The binder covers a patch built mostly from the target's helices, bordered by the edge of a strand and a short stretch of loop. The patch is mixed: greasy leucines and an isoleucine sit among basic, polar and aromatic side chains. The target is a toxin from Cyclobacteriaceae, and the chain shown may be only one domain of it. The binder is a nanobody, a single antibody domain that reaches its target mainly through three loops, CDR1, CDR2 and CDR3. Nobody has measured binding here: every structure, contact and ranking below is computed by a structure prediction model.

The target chain reads: MGDYKLSNAAKRDLSSIYEFGIETFGIHQARIYLNKLHKAFLILAENRELGHDVSEFAEGLRRYIFDSHAIFYLPIDSGVFIVRVLGQQMDYKKHIK

The starting nanobody reads: QVQLQESGGGLVQAGDSLRLSCTTSGSTSNINGMGWFRQAPGEEREFGASISLLGNTNYADSVKGRFTISRDNAKNTVYLQMNSLKAEDTAVYYCAAGSLFYPFSEEEYLYWGQGTQVTVSS

A model of the two together, with the target as the first chain:
Amino acid sequence: MGDYKLSNAAKRDLSSIYEFGIETFGIHQARIYLNKLHKAFLILAENRELGHDVSEFAEGLRRYIFDSHAIFYLPIDSGVFIVRVLGQQMDYKKHIK
Amino acid sequence: QVQLQESGGGLVQAGDSLRLSCTTSGSTSNINGMGWFRQAPGEEREFGASISLLGNTNYADSVKGRFTISRDNAKNTVYLQMNSLKAEDTAVYYCAAGSLFYPFSEEEYLYWGQGTQVTVSS
Repeated sequence: MGDYKLSNAAKRDLSSIYEFGIETFGIHQARIYLNKLHKAFLILAENRELGHDVSEFAEGLRRYIFDSHAIFYLPIDSGVFIVRVLGQQMDYKKHIK
Repeated sequence: QVQLQESGGGLVQAGDSLRLSCTTSGSTSNINGMGWFRQAPGEEREFGASISLLGNTNYADSVKGRFTISRDNAKNTVYLQMNSLKAEDTAVYYCAAGSLFYPFSEEEYLYWGQGTQVTVSS
């Protein structure tokens, strides 16, 4: 069974998504969305190659689209390492390198 | 296998403070939402407080303003600071943990400690 780990940047991304969600949709919907992201991370941990290869941004990096966000992650022996969770319309080069 | 261990309970007088601790051990990956529940003799277990991995808190109305939940993720420990204790706070206090960031119900907390007794004499 695979697990996921969150980078410090990904934790900050999730906090920002939560705060935006509260402001825009209310606290109940923001919490539901964060719980759905958790479930998406578990799916990636069980299916580490489900996302698309985006190694042009960083070696081994993969991207999985969930709703209005892109989940950037690295496969690891125990599952996946979640690097960033960015808005789907963001310029990824600017935010990743 | 996740194990939760509460500590810090005891007998105190009304108006006193206590600090409960709950340490998580074992396979602690994906332990995200944590909380404190309590059960008085002859009563159903009730929600007290919760805290997400991200630090967001929620409190039952009966303890809001008096209790403060906090966590130290590096130590896998959650704390409940209980101030201005009342006789009606007498209960067994249970630490609970789940994988969701924001469990909405008691059943979404998957792991439970054995409980620690808090007794507040008048």

Residues are numbered sequentially along each chain. In the starting design, CDR3 does much of the work. The binder's F101, Y102 and F104 pack among the target's L14, Y18, H28, R31, I32, L34 and H38, while L100 packs against N35. CDR1 reaches the target's strand, where N30 bonds to D3 and N32 to Y4 and H38. CDR2 adds L54 against L14 and N56 against Y18. This is the first reference. Each design is compared with the reference of the moment and replaces it only if it ranks better.

What happens when N56F in CDR2 is joined with F104M in CDR3? The design N56F+F104M ranks about level, so the reference stays. F56 still packs on the target's Y18 and adds S15. M104 keeps H28 and R31 but gives up I32, and the unchanged N58 now packs on R31. Gains and losses may roughly cancel, since both new side chains are nonpolar, but the pair cannot show what either swap does alone.

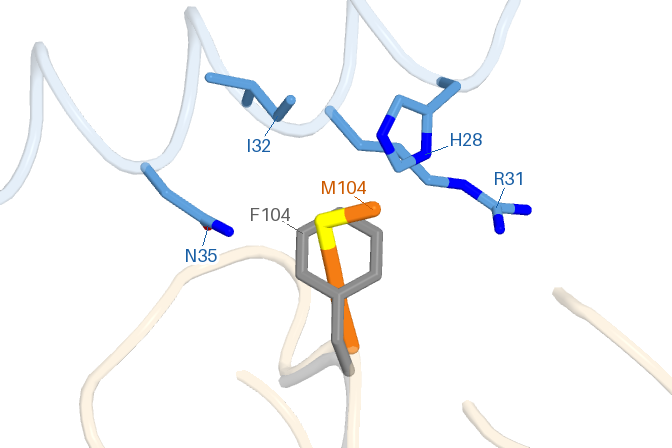
Close-up of F104M, with the old side chain in gray, the new one in orange and the target's H28, R31, I32 and N35 in blue. Here and below, any dashes link polar atoms that lie close in one sampled model; a bond that most other predictions lack is treated as absent in the text.

Does a negative charge at the edge of CDR2 matter? The swap is N58D, and it is expected to enhance affinity, so it is carried forward. In the reference, N58 only grazes the target's R31. D58 forms a salt bridge with it. The likely reason is simple: aspartate is negative, arginine is positive, and the neutral asparagine has no charge to offer.

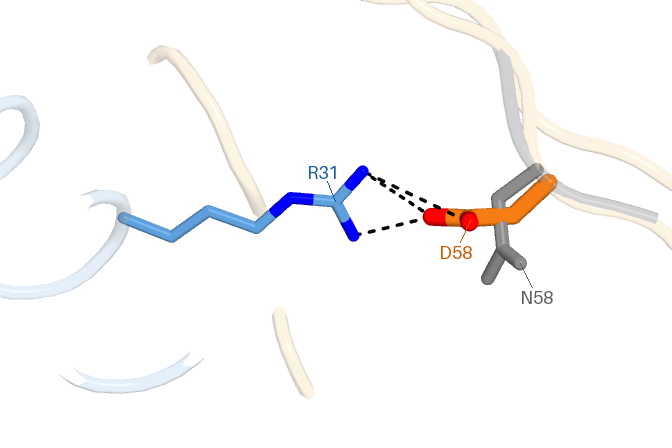
Close-up of N58D beside the target's R31.

Can CDR3 take a charge at its tip as well? The swap L100E ranks far worse, and the reference keeps its leucine. L100 packs on the target's N35, whereas with E100 the model finds no placement it trusts, so no new contacts can be read. A plausible reason is that glutamate trades a nonpolar side chain for a charged one that suits this contact poorly.

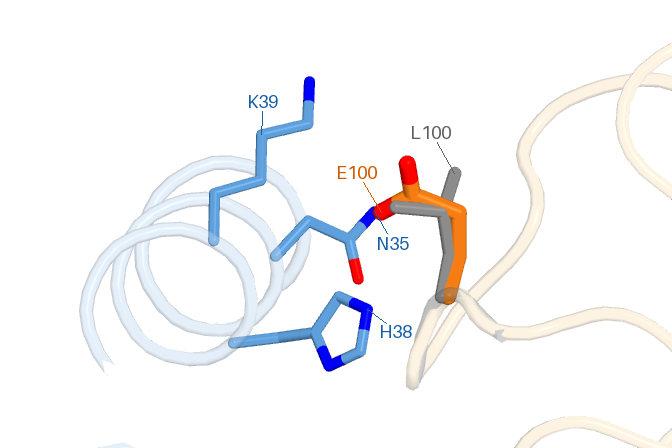
Close-up of L100E with the target's N35, H38 and K39.

How much does the shape of a greasy CDR2 side chain count? The swap L53I leaves the ranking essentially unchanged, and it is not kept. L53 makes only a faint contact with the target's L6, and I53 makes no steady one. Around it, L54 gains K11, while F101 gains L6 and loses L14. With so little contact at stake, and both side chains nonpolar, a small effect is unsurprising.

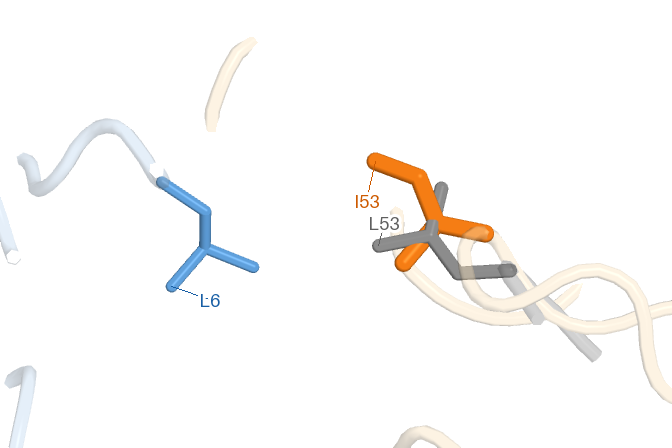
Close-up of L53I near the target's L6.

Will a smaller polar residue do in CDR1? The swap N32S is expected to reduce affinity greatly, so N32 stays. In the reference, N32 hydrogen-bonds to the target's Y4. With S32 the predicted complex loses its confident arrangement. Serine is still polar, but it is shorter and lacks the amide group, so it probably cannot replace what asparagine provides here.

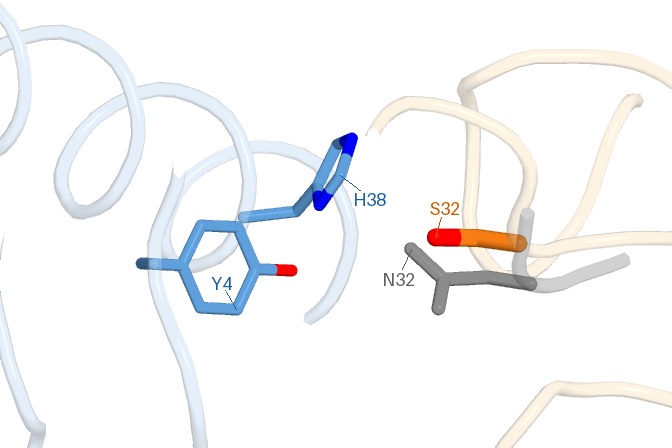
Close-up of N32S with the target's Y4 and H38.

What if CDR1 and CDR3 change together, through S29T+Y102H? This design ranks far worse, and neither swap is kept. S29 only brushes the target's D3. Y102 does more: its side chain packs on Y18, R31 and L34, and its backbone hydrogen-bonds to N35. No dependable pose remains after the change. Losing tyrosine's large ring for a smaller, more polar one may contribute, but the pair leaves the blame unassigned.

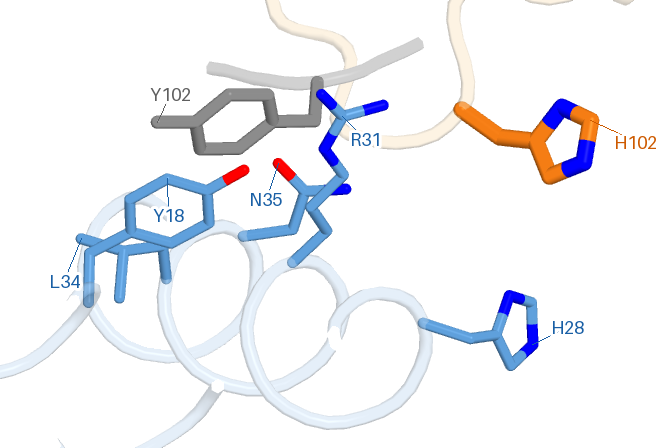
Close-up of Y102H, laid onto the earlier design's pose, with the target's Y18, H28, R31, L34 and N35.

What does a longer, acidic side chain do near the start of CDR3? The swap S99E ranks better and joins N58D in the reference. The listed contact is the same before and after: the backbone of residue 99 hydrogen-bonds to the target's H38. The backbone bond survives the change of side chain, but the contacts do not explain why glutamate scores an improvement.

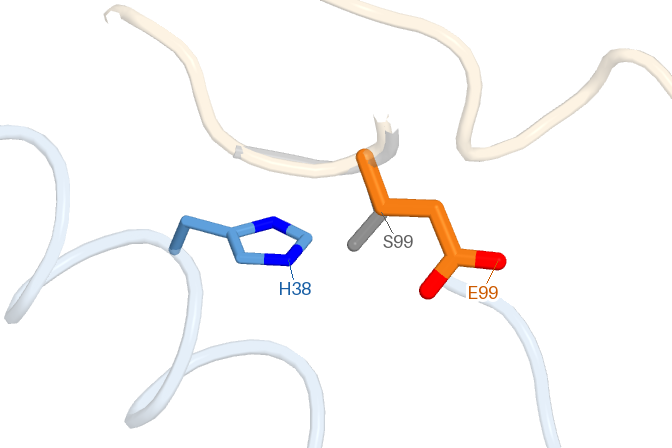
Close-up of S99E beside the target's H38.

Can serine replace asparagine elsewhere in CDR1? The swap N30S ranks worse, though not drastically, and N30 is retained. N30 hydrogen-bonds to the target's D3 and packs on D3 and Y4. S30 merely skims D3, and the neighboring S29 loses its own packing there. The shorter side chain probably reaches too little of the strand to keep those contacts.

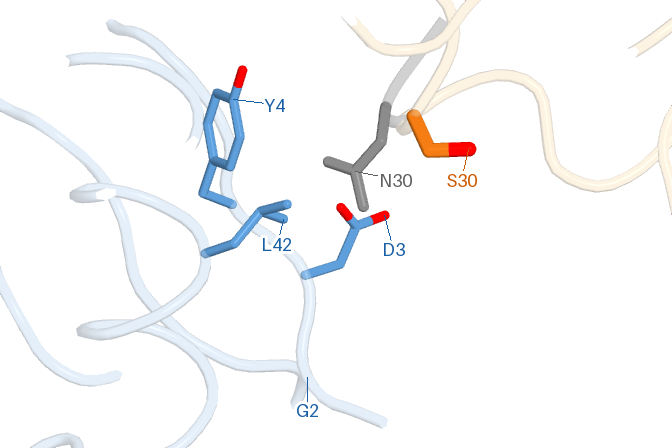
Close-up of N30S with the target's G2, D3, Y4 and L42.

Could an aromatic ring stand in for the aspartate at position 58? The swap D58Y is expected to reduce affinity greatly, and D58 remains. D58 holds a salt bridge to the target's R31, but with Y58 the model offers no reliable pose. Tyrosine is bulky and carries no negative charge, so it cannot make that ionic pairing, which is the likeliest source of the loss.

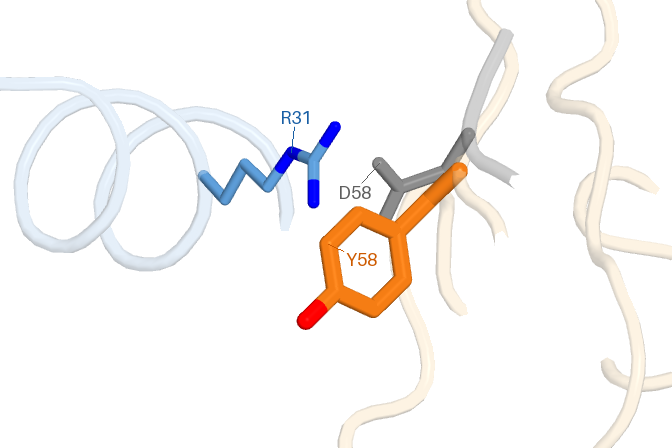
Close-up of D58Y beside the target's R31.

R31 also lies next to position 102, so does an acid suit that spot? The swap Y102E ranks far worse, and the tyrosine stays. Y102 packs on the target's Y18, R31 and L34, with a backbone bond to N35. Once E102 is in place, none of this can be confirmed. Charge near R31 evidently does not make up for the lost ring, perhaps because Y18 and L34 favor a large aromatic partner.

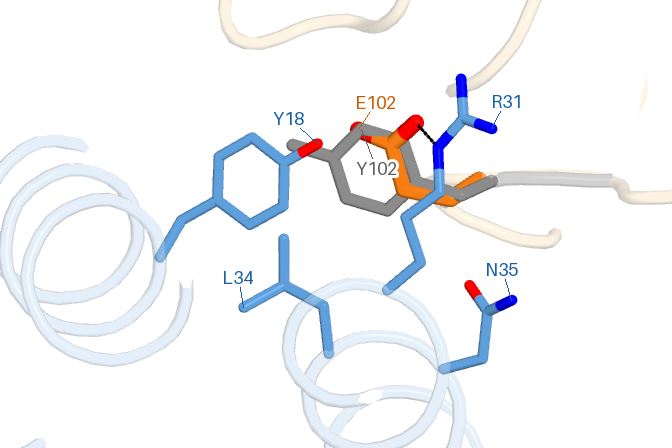
Close-up of Y102E with the target's Y18, R31, L34 and N35.

What about a nonpolar side chain without a ring, tried alongside a CDR2 change? The design N56T+Y102L ranks far worse, and the reference is unchanged. N56 and Y102 both pack on the target's Y18, and Y102 also covers R31 and L34. The altered pair yields no trustworthy pose. Leucine is greasy but has no aromatic ring, which may matter, yet N56T could share the fault.

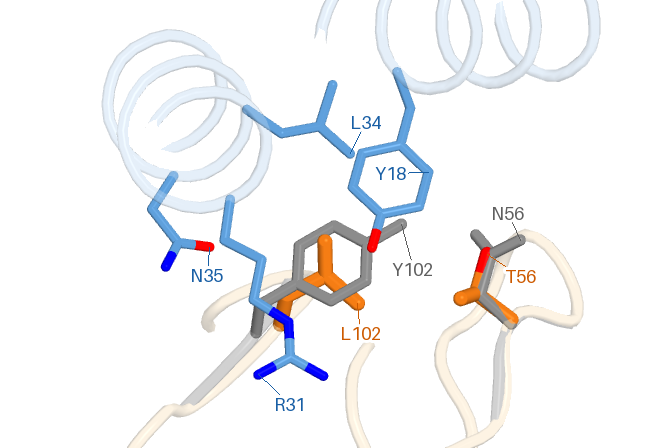
Close-up of Y102L and N56T with the target's Y18, R31, L34 and N35.

How do two conservative-looking CDR3 changes, L100I+F104Y, fare together? They are expected to reduce affinity greatly, so both original residues stay. L100 packs on the target's N35, and F104 on H28, R31 and I32. The model does not place the new version with confidence. Isoleucine has a different shape from leucine, and tyrosine adds a polar hydroxyl; either or both could be at fault.

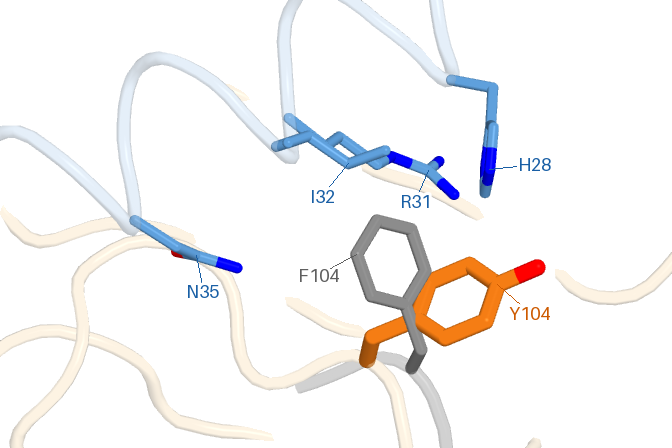
Close-up of F104Y with the target's H28, R31, I32 and N35.

Is the ring at position 101 replaceable by something small? The swap F101T ranks far worse, and F101 is kept. In the reference, F101 packs on the target's L6, L14, L34, H38 and F41, and its backbone hydrogen-bonds to N35. With T101 the confident pose is gone. Threonine is much smaller and partly polar, so it probably cannot fill this largely nonpolar site.

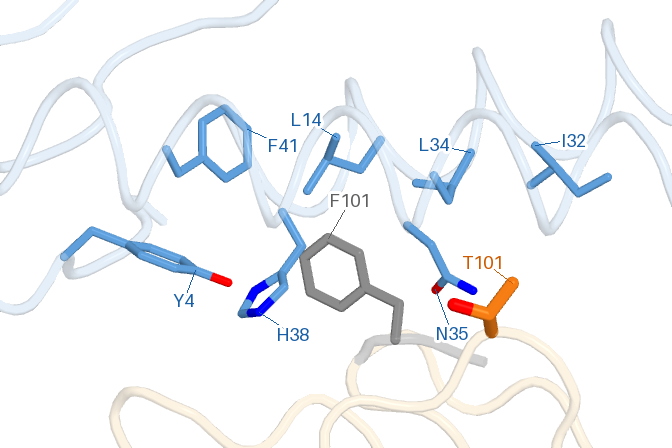
Close-up of F101T, laid onto the earlier design's pose, with the target's Y4, L14, I32, L34, N35, H38 and F41.

Does more grease help in CDR2 at position 57? The swap T57L ranks far worse, and T57 remains. T57 has only a slight contact with the target's R31, and L57 has no steady one. F101 also stops packing on L14. These changes look too small for so large a drop, and the contacts give no clear reason for it.

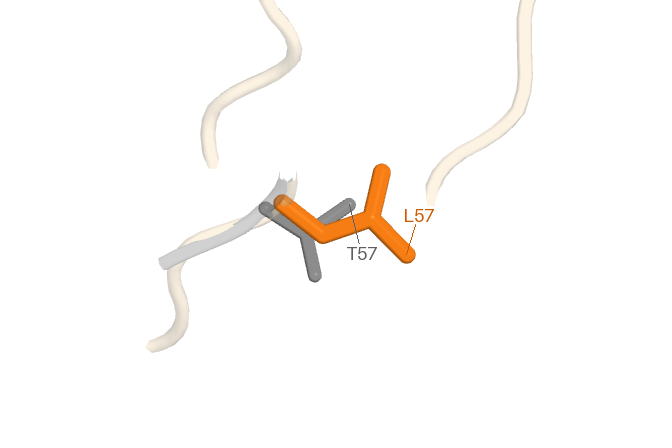
Close-up of T57L, with no target residue close enough to be drawn.

What follows when position 102 keeps its ring but loses its hydroxyl, next to a slightly larger neighbor? The design G98A+Y102F ranks better, and both swaps are carried forward. F102 keeps the packing on the target's Y18, R31 and L34 and the backbone bond to N35. Neither G98 nor A98 steadily touches the target. F101 loses L14, evidently a tolerable cost here. The hydroxyl seems dispensable, but the gain cannot be credited to either swap alone.

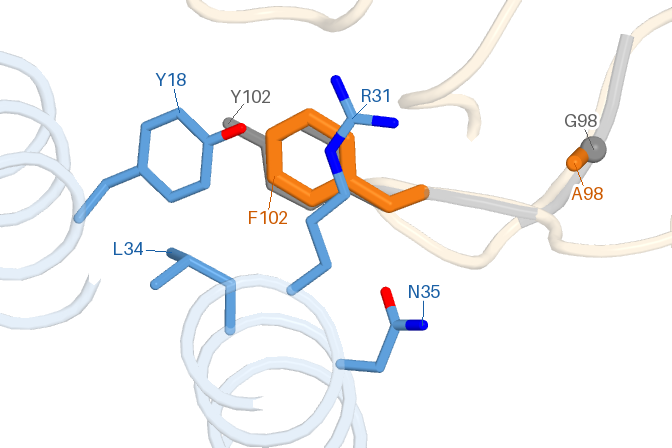
Close-up of Y102F and G98A with the target's Y18, R31, L34 and N35.

With R31 and H28 close by, does position 104 welcome an acid? The swap F104E ranks worse, and F104 is retained. F104 packs on the target's H28, R31 and I32. E104 only lightly meets H28 and I32, and F101 loses F41. The likely reason is that glutamate gives up a large nonpolar surface and, despite its charge, forms no listed salt bridge with R31.

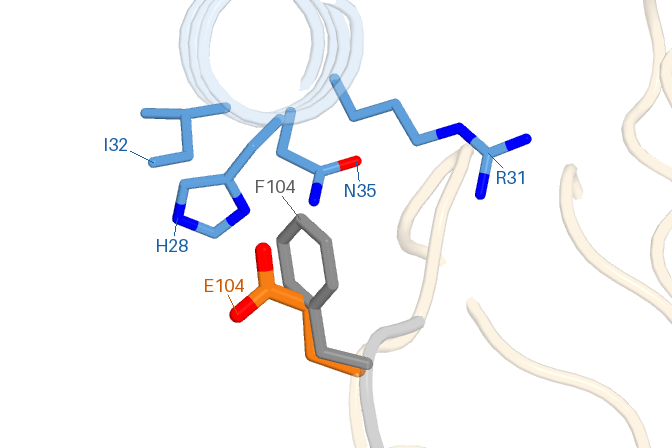
Close-up of F104E with the target's H28, R31, I32 and N35.

Could serine serve at position 101? The swap F101S is expected to reduce affinity greatly, so the phenylalanine stays. It packs on the target's L6, L34, H38 and F41 and keeps its backbone bond to N35. With S101 the model no longer commits to a pose. Serine is small and polar, and it presumably leaves the space filled by the ring largely empty.

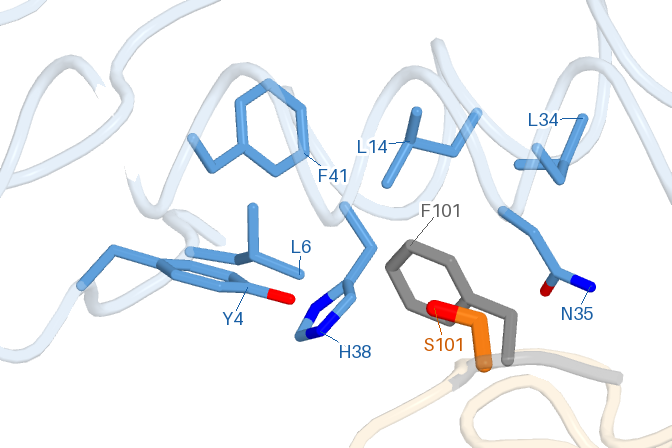
Close-up of F101S, laid onto the earlier design's pose, with the target's Y4, L6, L14, L34, N35, H38 and F41.

The best design overall is therefore the last reference, the starting nanobody with N58D+S99E+G98A+Y102F. It ranks far better than the start, and its interface is predicted with confidence.

The final nanobody reads: QVQLQESGGGLVQAGDSLRLSCTTSGSTSNINGMGWFRQAPGEEREFGASISLLGNTDYADSVKGRFTISRDNAKNTVYLQMNSLKAEDTAVYYCAAAELFFPFSEEEYLYWGQGTQVTVSS

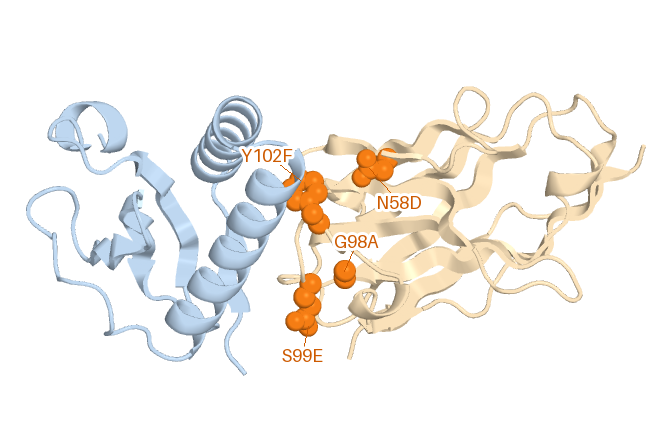
The whole final complex, with the target in pale blue, the binder in pale orange and the side chains that differ from the start shown as orange spheres.

What, then, does this target want from a binder? The predictions favor a CDR3 that presents aromatic rings to the helices. Position 101 needs a large ring, since threonine and serine both fail badly there. Position 102 also favors one: phenylalanine is accepted in place of tyrosine, glutamate alone is ruled out, and histidine and leucine do poorly in pairs that leave some doubt. Position 104 suits a large nonpolar side chain. Glutamate ranks worse there, methionine holds level alongside N56F, and the poor result with tyrosine is clouded by L100I. At position 100 leucine is the safe choice, and glutamate the clear one to avoid.

The target's R31 rewards a negative charge at position 58, but the same charge at 102 or 104 costs more than it brings. Along the strand, asparagine is favored at both 30 and 32, with serine a poor substitute, especially at 32. Glutamate at 99 helps and leucine at 57 hurts, both for reasons the contacts leave open. The separate effects of S29T, G98A and the swaps at N56 remain unsettled. In short, the predictions favor keeping the rings and the CDR1 asparagines, placing the acid at 58 to meet R31, and keeping charge away from the side chains that pack on the helices.